Designing a nanobody against Arabidopsis SSL2

The starting design is a 122-residue nanobody with no reliably predicted position on its target, STRICTOSIDINE SYNTHASE-LIKE 2 (SSL2) from Arabidopsis thaliana. All structures and binding effects described here are computed predictions, not measurements.

Target sequence: EGPKHGGESMLTVQIPDFRLIPTTGALGPESFVFDFFGDGPYTGLSDGRIVKWLANESRWIDFAVTTSAREGCEGPHEHQRTEHVCGRPLGLAFDKSTGDLYIADAYMGLLKVGPTGGVATQVLPRELNEALRFTNSLDINPRTGVVYFTDSSSVYQRRNYIGAMMSGDKTGRLMKYDNTKQVTTLLSNLAFVNGVALSQNGDYLLVVETAMCRILRYWLNETSVKSQSHDNYEIFAEGLPGFPDNIKRSPRGGFWVGLNTKHSKLTKFAMSNAWLGRAALGLPVDWMKVHSVWARYNGNGMAVRLSEDSGVILEVFEGKNENKWISISEVEEKDGTLWVGSVNTPFAGMYKI

Starting nanobody: QVQLVETGGGLVQPGGSLRLSCTASGFTFSSYAMNWVRQAPGKGLEWLSGISGSGSDTNYADSVKGRFTISRDNAKNTLYLQMNSLQPDDTAVYFCAKDSYYDFYEGYLDYWGQGTQVTVSS

The predicted pose of the binder on its target:
């Protein structure tokens, strides 16, 4: 059974019909998107590829890459050591009006590729794109084409994400890119900003702050375009039982949020005392390895579906028995199926509900 | 049985206009968004426009924005596409497609007509 979230009603859904789908040659199907013809899902992998699921053939095909230089990127090796050269696509969204796939690549910035795939190209001018140090997630307004995206830290790249978690860093930003070809910062001073999701009617964004275990709601008020200098946000959900990653709207209402790992008293104490984290980062310790061992031993991945009105947990997904997830980055729900992703598994999950 | 039948295609000179119609049966027409999609010779499918179940919300691909107008008449179970300023590149088979959802933003295209040919040439 999943953990109880104090004072709130939580349901653990029994999902008897499931399938684990290997991601050949790479790890970390971290996020999913379907195209407007219902095909897919598409997902980004640890070697810089974006692959497309062919349901009729039960296999992945290569769709796109986020860098043209592919030597040494594919095949067996420690992919996390090559991500900064090969790319690491984390967020994906289609623009309905063009058919283009937009990509938030952790190292290569905000990119796009046409509906036939290939090598993705930069969306922003070079100087603006290079200022993105840890591009994490995006969503696109299907009516207007406006792209909303996150840069998790201007100090720590993904390969050093533990620094973004432990140092007290608040350099994360939520931004938009629109038909004026300009980038506008909507929110700044965010602590490891991660997933972003547009509301169904386009009137707000939900924005994940991983290091604060909370989700903010940013209002996109048409009448307030002229007053964008004041804060139009509120806390949507807080006190989550784990570190939130991606957030995706559910066709049944509300939002799925992947929770990479549950947090503990020790992690809460460290997060509340940034000087301890900064001091620990000064030690000659591979904190990424320490965290991965700790998570495997103590942490279980989970996901929650939150009410769109109140942010309360409506539903909990948590793997049981032999299909337990060490880490969950995202749940994408389509046609009664949950596609479950992780930053570090060699497979995607497909759970029918 | 869901059926969608397109009419109104044909040969037109560059700069000309055509109005396509799509008659729907076998489902509650007003409960679903409707879309127009085309396929030029030797090319993939291109989404052109969508309209919500009530007709109150519409959108267009960049390639046709300002030239094409989607509309629907729910009393007649008919979808329309008014195409103006046609160019040779608009030559394609045009399909009417039913969305799986009331709003065209989040659904996928589950049923298609057989298509009608539009040819723009002198």

Residues are numbered sequentially along each chain, not by an antibody scheme. Each design edits the best so far, called the incumbent.

1. Is S30D+S31D+N59S+Y102S+E106W an improvement or a regression over the start? Result: Neither; predicted binding is equally poor, though this design becomes the incumbent. CDR1 gains two acids, CDR2 takes a smaller polar residue, and CDR3 trades a tyrosine for serine and a glutamate for tryptophan. Neither version docks convincingly, so contacts cannot be compared.

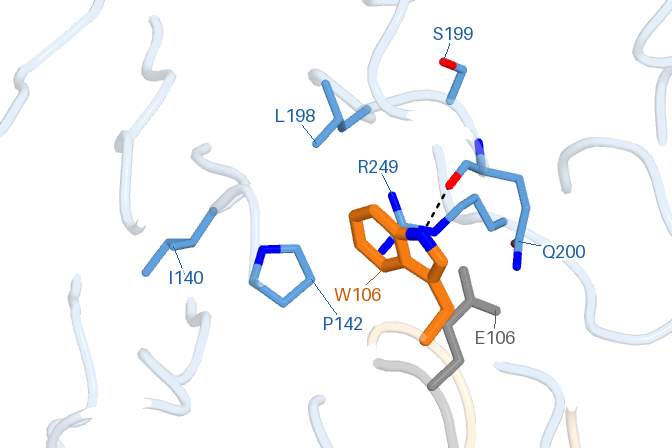
E106W, with the old side chain gray, the new one orange, and target residues including Ile140, Pro142 and Arg249 blue. Dashes in these pictures mark polar contacts in a single prediction; only those that persist from model to model count as bonds in the text.

2. Does G50E+Y108S strengthen or weaken the complex? Result: It does neither in the prediction, and the incumbent stays. Adding an acid to CDR2 while removing a ring from CDR3 leaves the nanobody without a settled position.

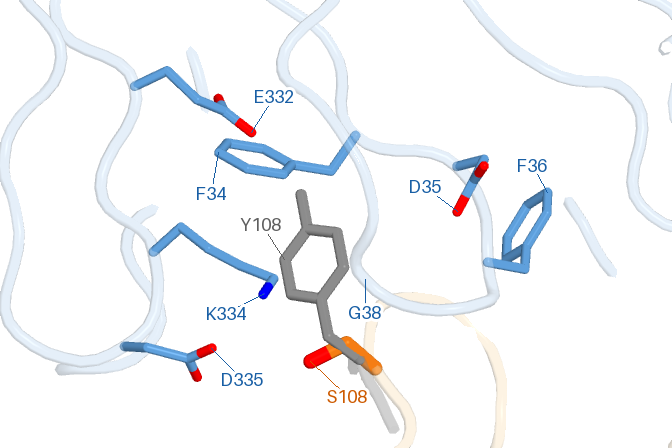
Y108S, with target residues including Phe36, Gly38, Lys334 and Asp335.

3. Should A61P be considered a downgrade? Result: No, a predicted lateral move between equally poor designs, and it is not kept. Proline restricts the framework backbone, but the docking remains too uncertain to interpret.

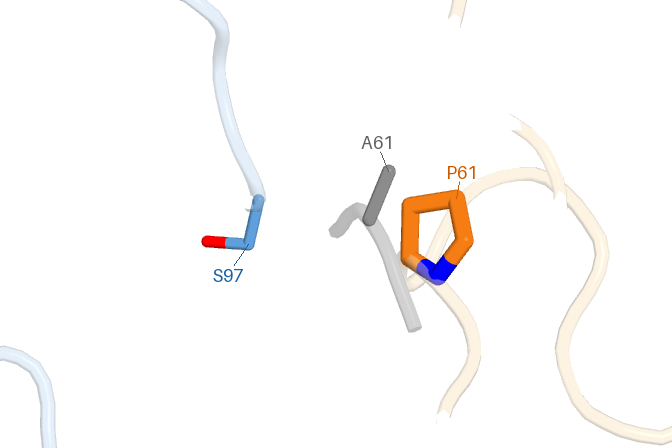
A61P, with target Ser97.

4. Is L48V+Q87R an improvement or a regression? Result: Neither; modelled binding is just as poor, and the incumbent stands. One hydrophobic framework side chain shortens and a polar one becomes positively charged, yet no dependable interface emerges.

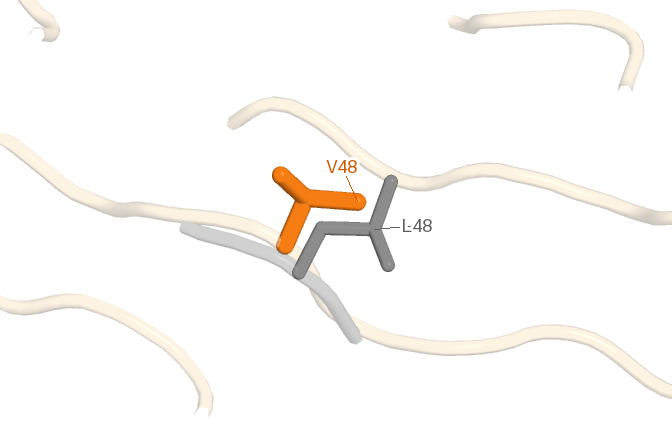
L48V, with no target residue near enough to draw.

5. Does Q1E+F104S strengthen or weaken the complex? Result: It greatly strengthens the predicted complex, and both edits carry forward. The nanobody now takes a defined position, in which its CDR3 Ser104 hydrogen-bonds to Gln200 in a target loop, while its framework Glu1 makes no lasting contact. A small hydroxyl plausibly suits this polar loop better than a phenyl ring, but neither edit is tested alone.

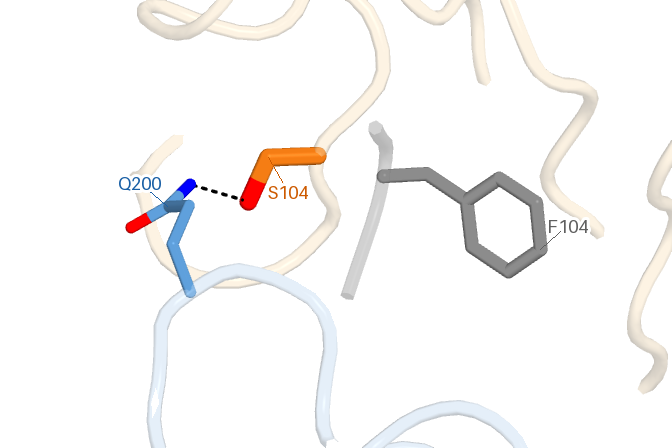
F104S beside target Gln200, with the old binder laid onto the new pose.

6. Should S59T count as a downgrade from the incumbent? Result: Probably yes, by prediction, so serine stays. In CDR2, Ser59 has no stable partner, whereas Thr59 rests against target Arg143. Binder Ala61 and Asp62 also reach target Ser97, and binder Asp103 hydrogen-bonds to target Gln200. These added contacts do not explain the likely decline.

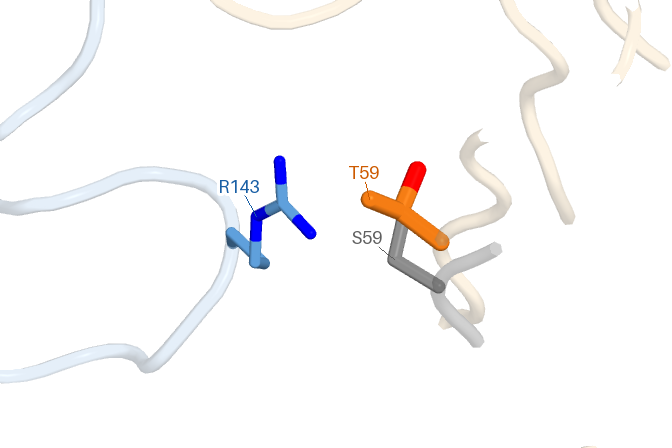
S59T, with target Arg143.

7. Is G107V an improvement or a regression? Result: A large regression in predicted binding, and it is dropped. CDR3 Gly107 only grazes target Phe36, yet with valine the nanobody loses its defined placement. The loop may need a backbone shape that glycine permits, or may lack room for a branched side chain.

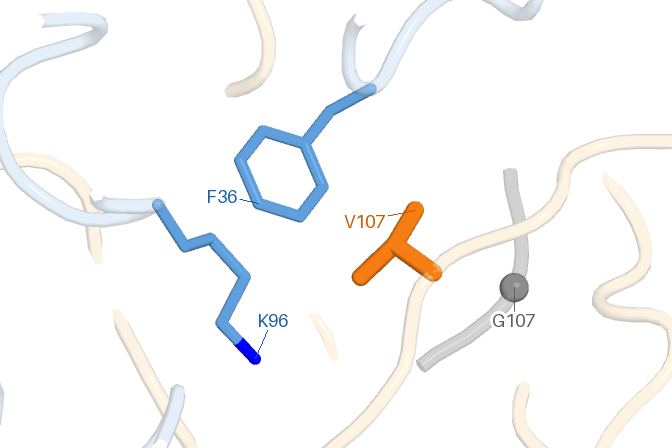
G107V, with target Phe36 and Lys96.

8. Does L48V+G50E+S59Y+F95Y strengthen or weaken the complex? Result: It slightly strengthens the modelled complex and becomes the incumbent. None of the four old residues holds a steady contact. Now CDR2 Glu50 forms salt bridges with target Lys96 and Arg143, and CDR2 Tyr59 lies against that arginine, while framework Val48 and Tyr95 stay out of the interface. Binder Tyr105 gains a hydrogen bond to target Asn141 and packing against target Asn201 and Gly202. An acid suits the two basic residues, but binder Asp57 loses its own bridge to Arg143, which may limit the combined gain.

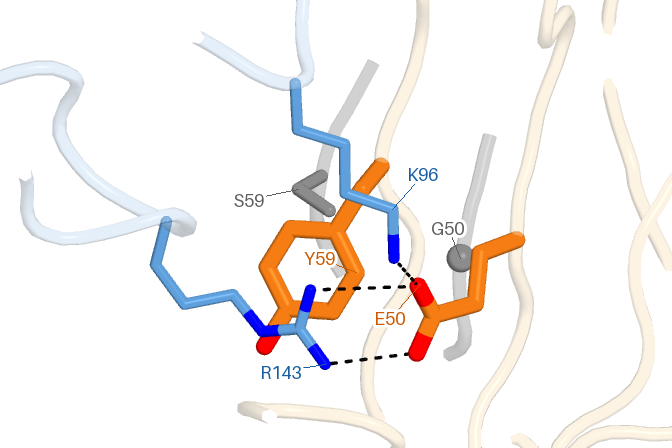
G50E+S59Y, with target Lys96 and Arg143.

9. Should D103W be considered a downgrade? Result: Yes, a predicted downgrade, and aspartate stays. CDR3 Asp103 has no persistent contact, while Trp103 leans on target Gln200. Binder Tyr101 and Ser104 pick up hydrogen bonds to the target's Pro251 backbone and Gln200, respectively, but binder Tyr105 trades its hydrogen bond to target Asn141 for packing. A bulky ring may fit poorly beside this polar loop, though the contacts offer no clear cause.

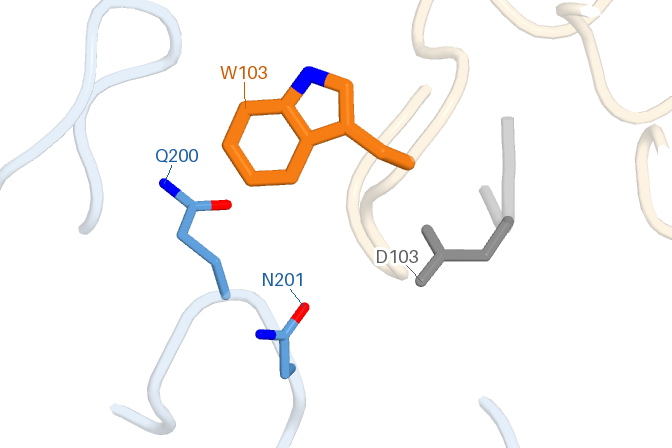
D103W near target Gln200 and Asn201, with the old binder laid onto the new pose.

10. Is T23A+D99E+L109M an improvement or a regression? Result: A large improvement in predicted binding, and all three edits carry forward. In CDR3, Asp99 has no steady partner, but the longer Glu99 forms a salt bridge with target Lys96. Where binder Leu109 meets target Phe37, Met109 covers both Phe36 and Phe37 and makes a backbone-to-backbone hydrogen bond with Phe36. Framework position 23 stays out of contact. Binder Asn35 and Ser104 gain hydrogen bonds to target Lys96 and Gln200, respectively, and binder Tyr105 shifts its hydrogen bond from target Asn141 to the Asn201 backbone. Extra reach and flexibility plausibly improve the fit, but no single edit can take the credit.

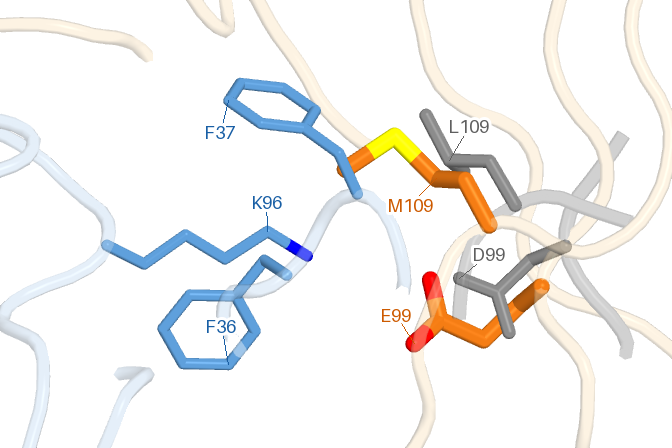
D99E+L109M, with target Phe36, Phe37 and Lys96.

11. Does S104T strengthen or weaken the complex? Result: It weakens the computed complex and is discarded. Both CDR3 residues hydrogen-bond to target Gln200, but their neighbors shift. Binder Tyr105 gives up target Pro142 and its bond to the Asn201 backbone for contacts with Asn141 and Gln200, and binder Trp106 loses target Ile140. Threonine's extra methyl may nudge the loop, consistent with serine also faring better than phenylalanine here.

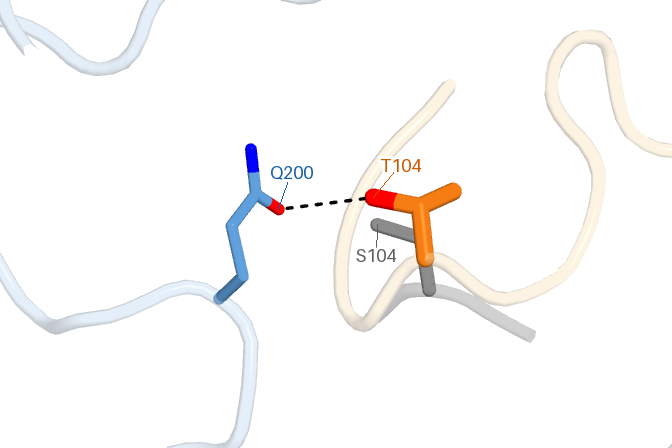
S104T, with target Gln200.

12. Should Y59T+W112R count as a downgrade? Result: No, essentially a lateral move in predicted binding, and the incumbent remains. CDR2 Thr59 only brushes target Arg143, where tyrosine packs against it, and framework Arg112 gives up tryptophan's contact with target Phe37. Binder Trp47 also leaves Phe37, and binder Glu99 and Ser104 lose their bonds to target Lys96 and Gln200. In possible compensation, binder Asp57 regains its salt bridge to Arg143 and binder Tyr101 hydrogen-bonds to the backbone of target Asp335.

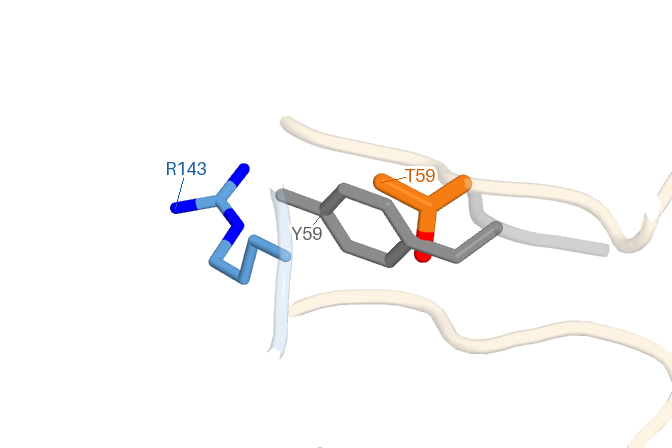
Y59T, with target Arg143.

13. Is D30S+Y59T+A61P an improvement or a regression? Result: Neither; it is predicted to perform on par and is not adopted. CDR1 position 30 has no steady contact either way. Binder Thr59 loses tyrosine's packing against target Arg143, while framework Pro61 sits more fully against target Ser97 than alanine does. Binder Tyr105 leaves target Pro142 and hydrogen-bonds to Arg143. The binder's Glu99 salt bridge and its Trp47 contact with target Phe37 vanish again, suggesting that neither is indispensable.

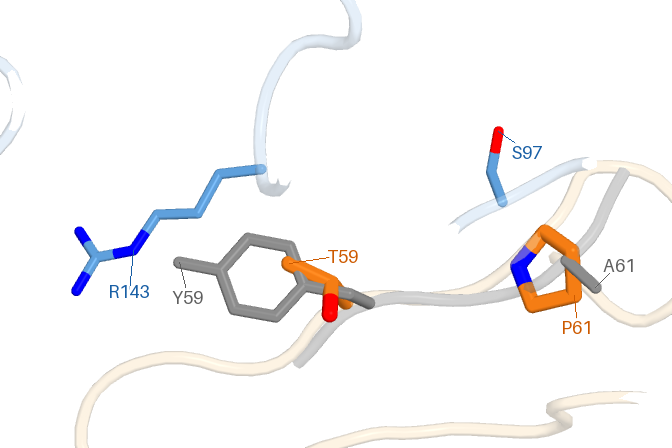
Y59T+A61P, with target Ser97 and Arg143.

14. Does Y105F strengthen or weaken the complex? Result: It does neither in the model, so tyrosine stays. CDR3 Phe105 keeps the packing against target Pro142, Arg143 and Asn201 but lacks the hydrogen bond to the Asn201 backbone. Binder Asp62 gains a backbone hydrogen bond with target Ser97, and binder Trp106 loses target Ile140. The hydroxyl appears to contribute little overall.

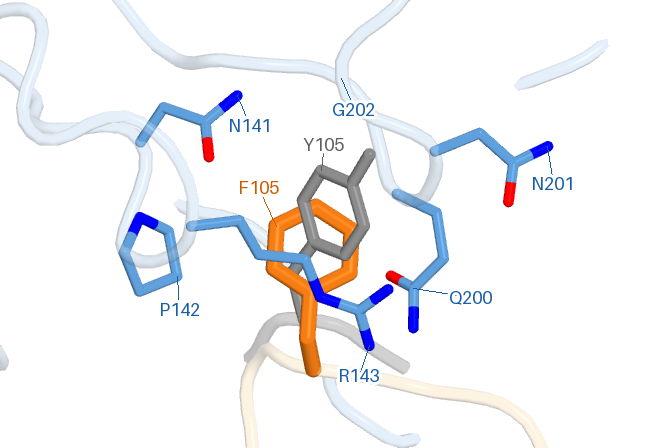
Y105F, with target residues including Pro142, Arg143 and Asn201.

15. Should Y105Q be considered a downgrade? Result: No, expected binding is about the same, and the incumbent stays. CDR3 Gln105 still lies against target Pro142 and Arg143, replacing tyrosine's Asn201 contacts with hydrogen bonds to Arg143 and the Gln200 backbone. Binder Asp62 again bonds to target Ser97, while binder Ser104 loses its bond to Gln200 and binder Trp106 loses target Ile140. A long polar side chain can apparently stand in for the ring.

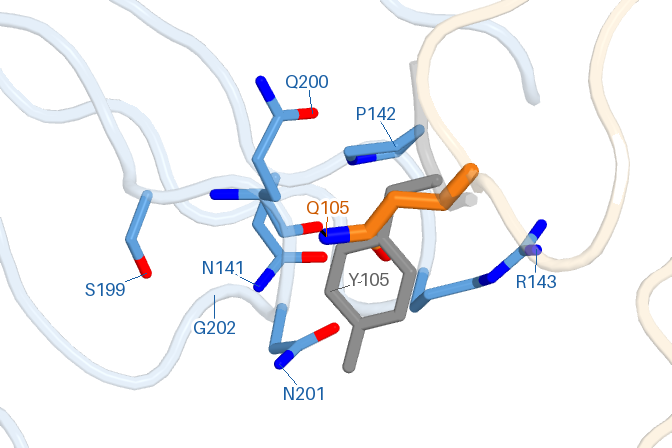
Y105Q, with target residues including Pro142, Arg143 and Gln200.

The best overall is design 10, which is predicted to bind far better than the start, with moderate confidence in its interface. It carries Q1E+T23A+S30D+S31D+L48V+G50E+N59Y+F95Y+D99E+Y102S+F104S+E106W+L109M.

Final nanobody: EVQLVETGGGLVQPGGSLRLSCAASGFTFDDYAMNWVRQAPGKGLEWVSEISGSGSDTYYADSVKGRFTISRDNAKNTLYLQMNSLQPDDTAVYYCAKESYSDSYWGYMDYWGQGTQVTVSS

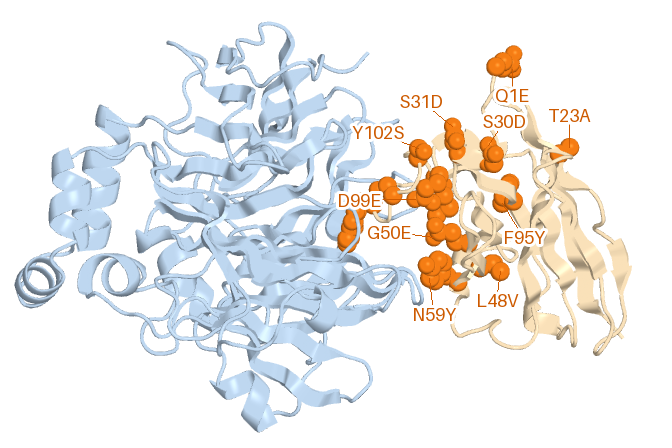
The whole final complex, target pale blue and binder pale orange, with side chains that differ from the start as orange spheres.

What does SSL2 want from a binder? At this site, made mostly of loops, the predictions favor hydrophobic cover for target Phe36 and Phe37. Binder Tyr108 and Met109 contact both, and framework Val37, Leu45, Trp47 and Trp112 gather around Phe37. They also favor acids facing target Lys96 and Arg143: binder Glu50 reaches both and Glu99 reaches the lysine, although designs lacking that second bridge can hold level.

In CDR3, the favored design has a large aromatic at 106, where tryptophan contacts target Ile140, Pro142, Leu198, Gln200 and Arg249 and hydrogen-bonds to the target backbone. It has a small polar serine at 104 and glycine at 107. Position 105 accepts tyrosine, phenylalanine or glutamine against target Pro142 and Arg143. The predictions argue against tryptophan at binder position 103, even slight extra bulk at 104 and especially valine at 107, and against assuming that added contacts mean tighter binding.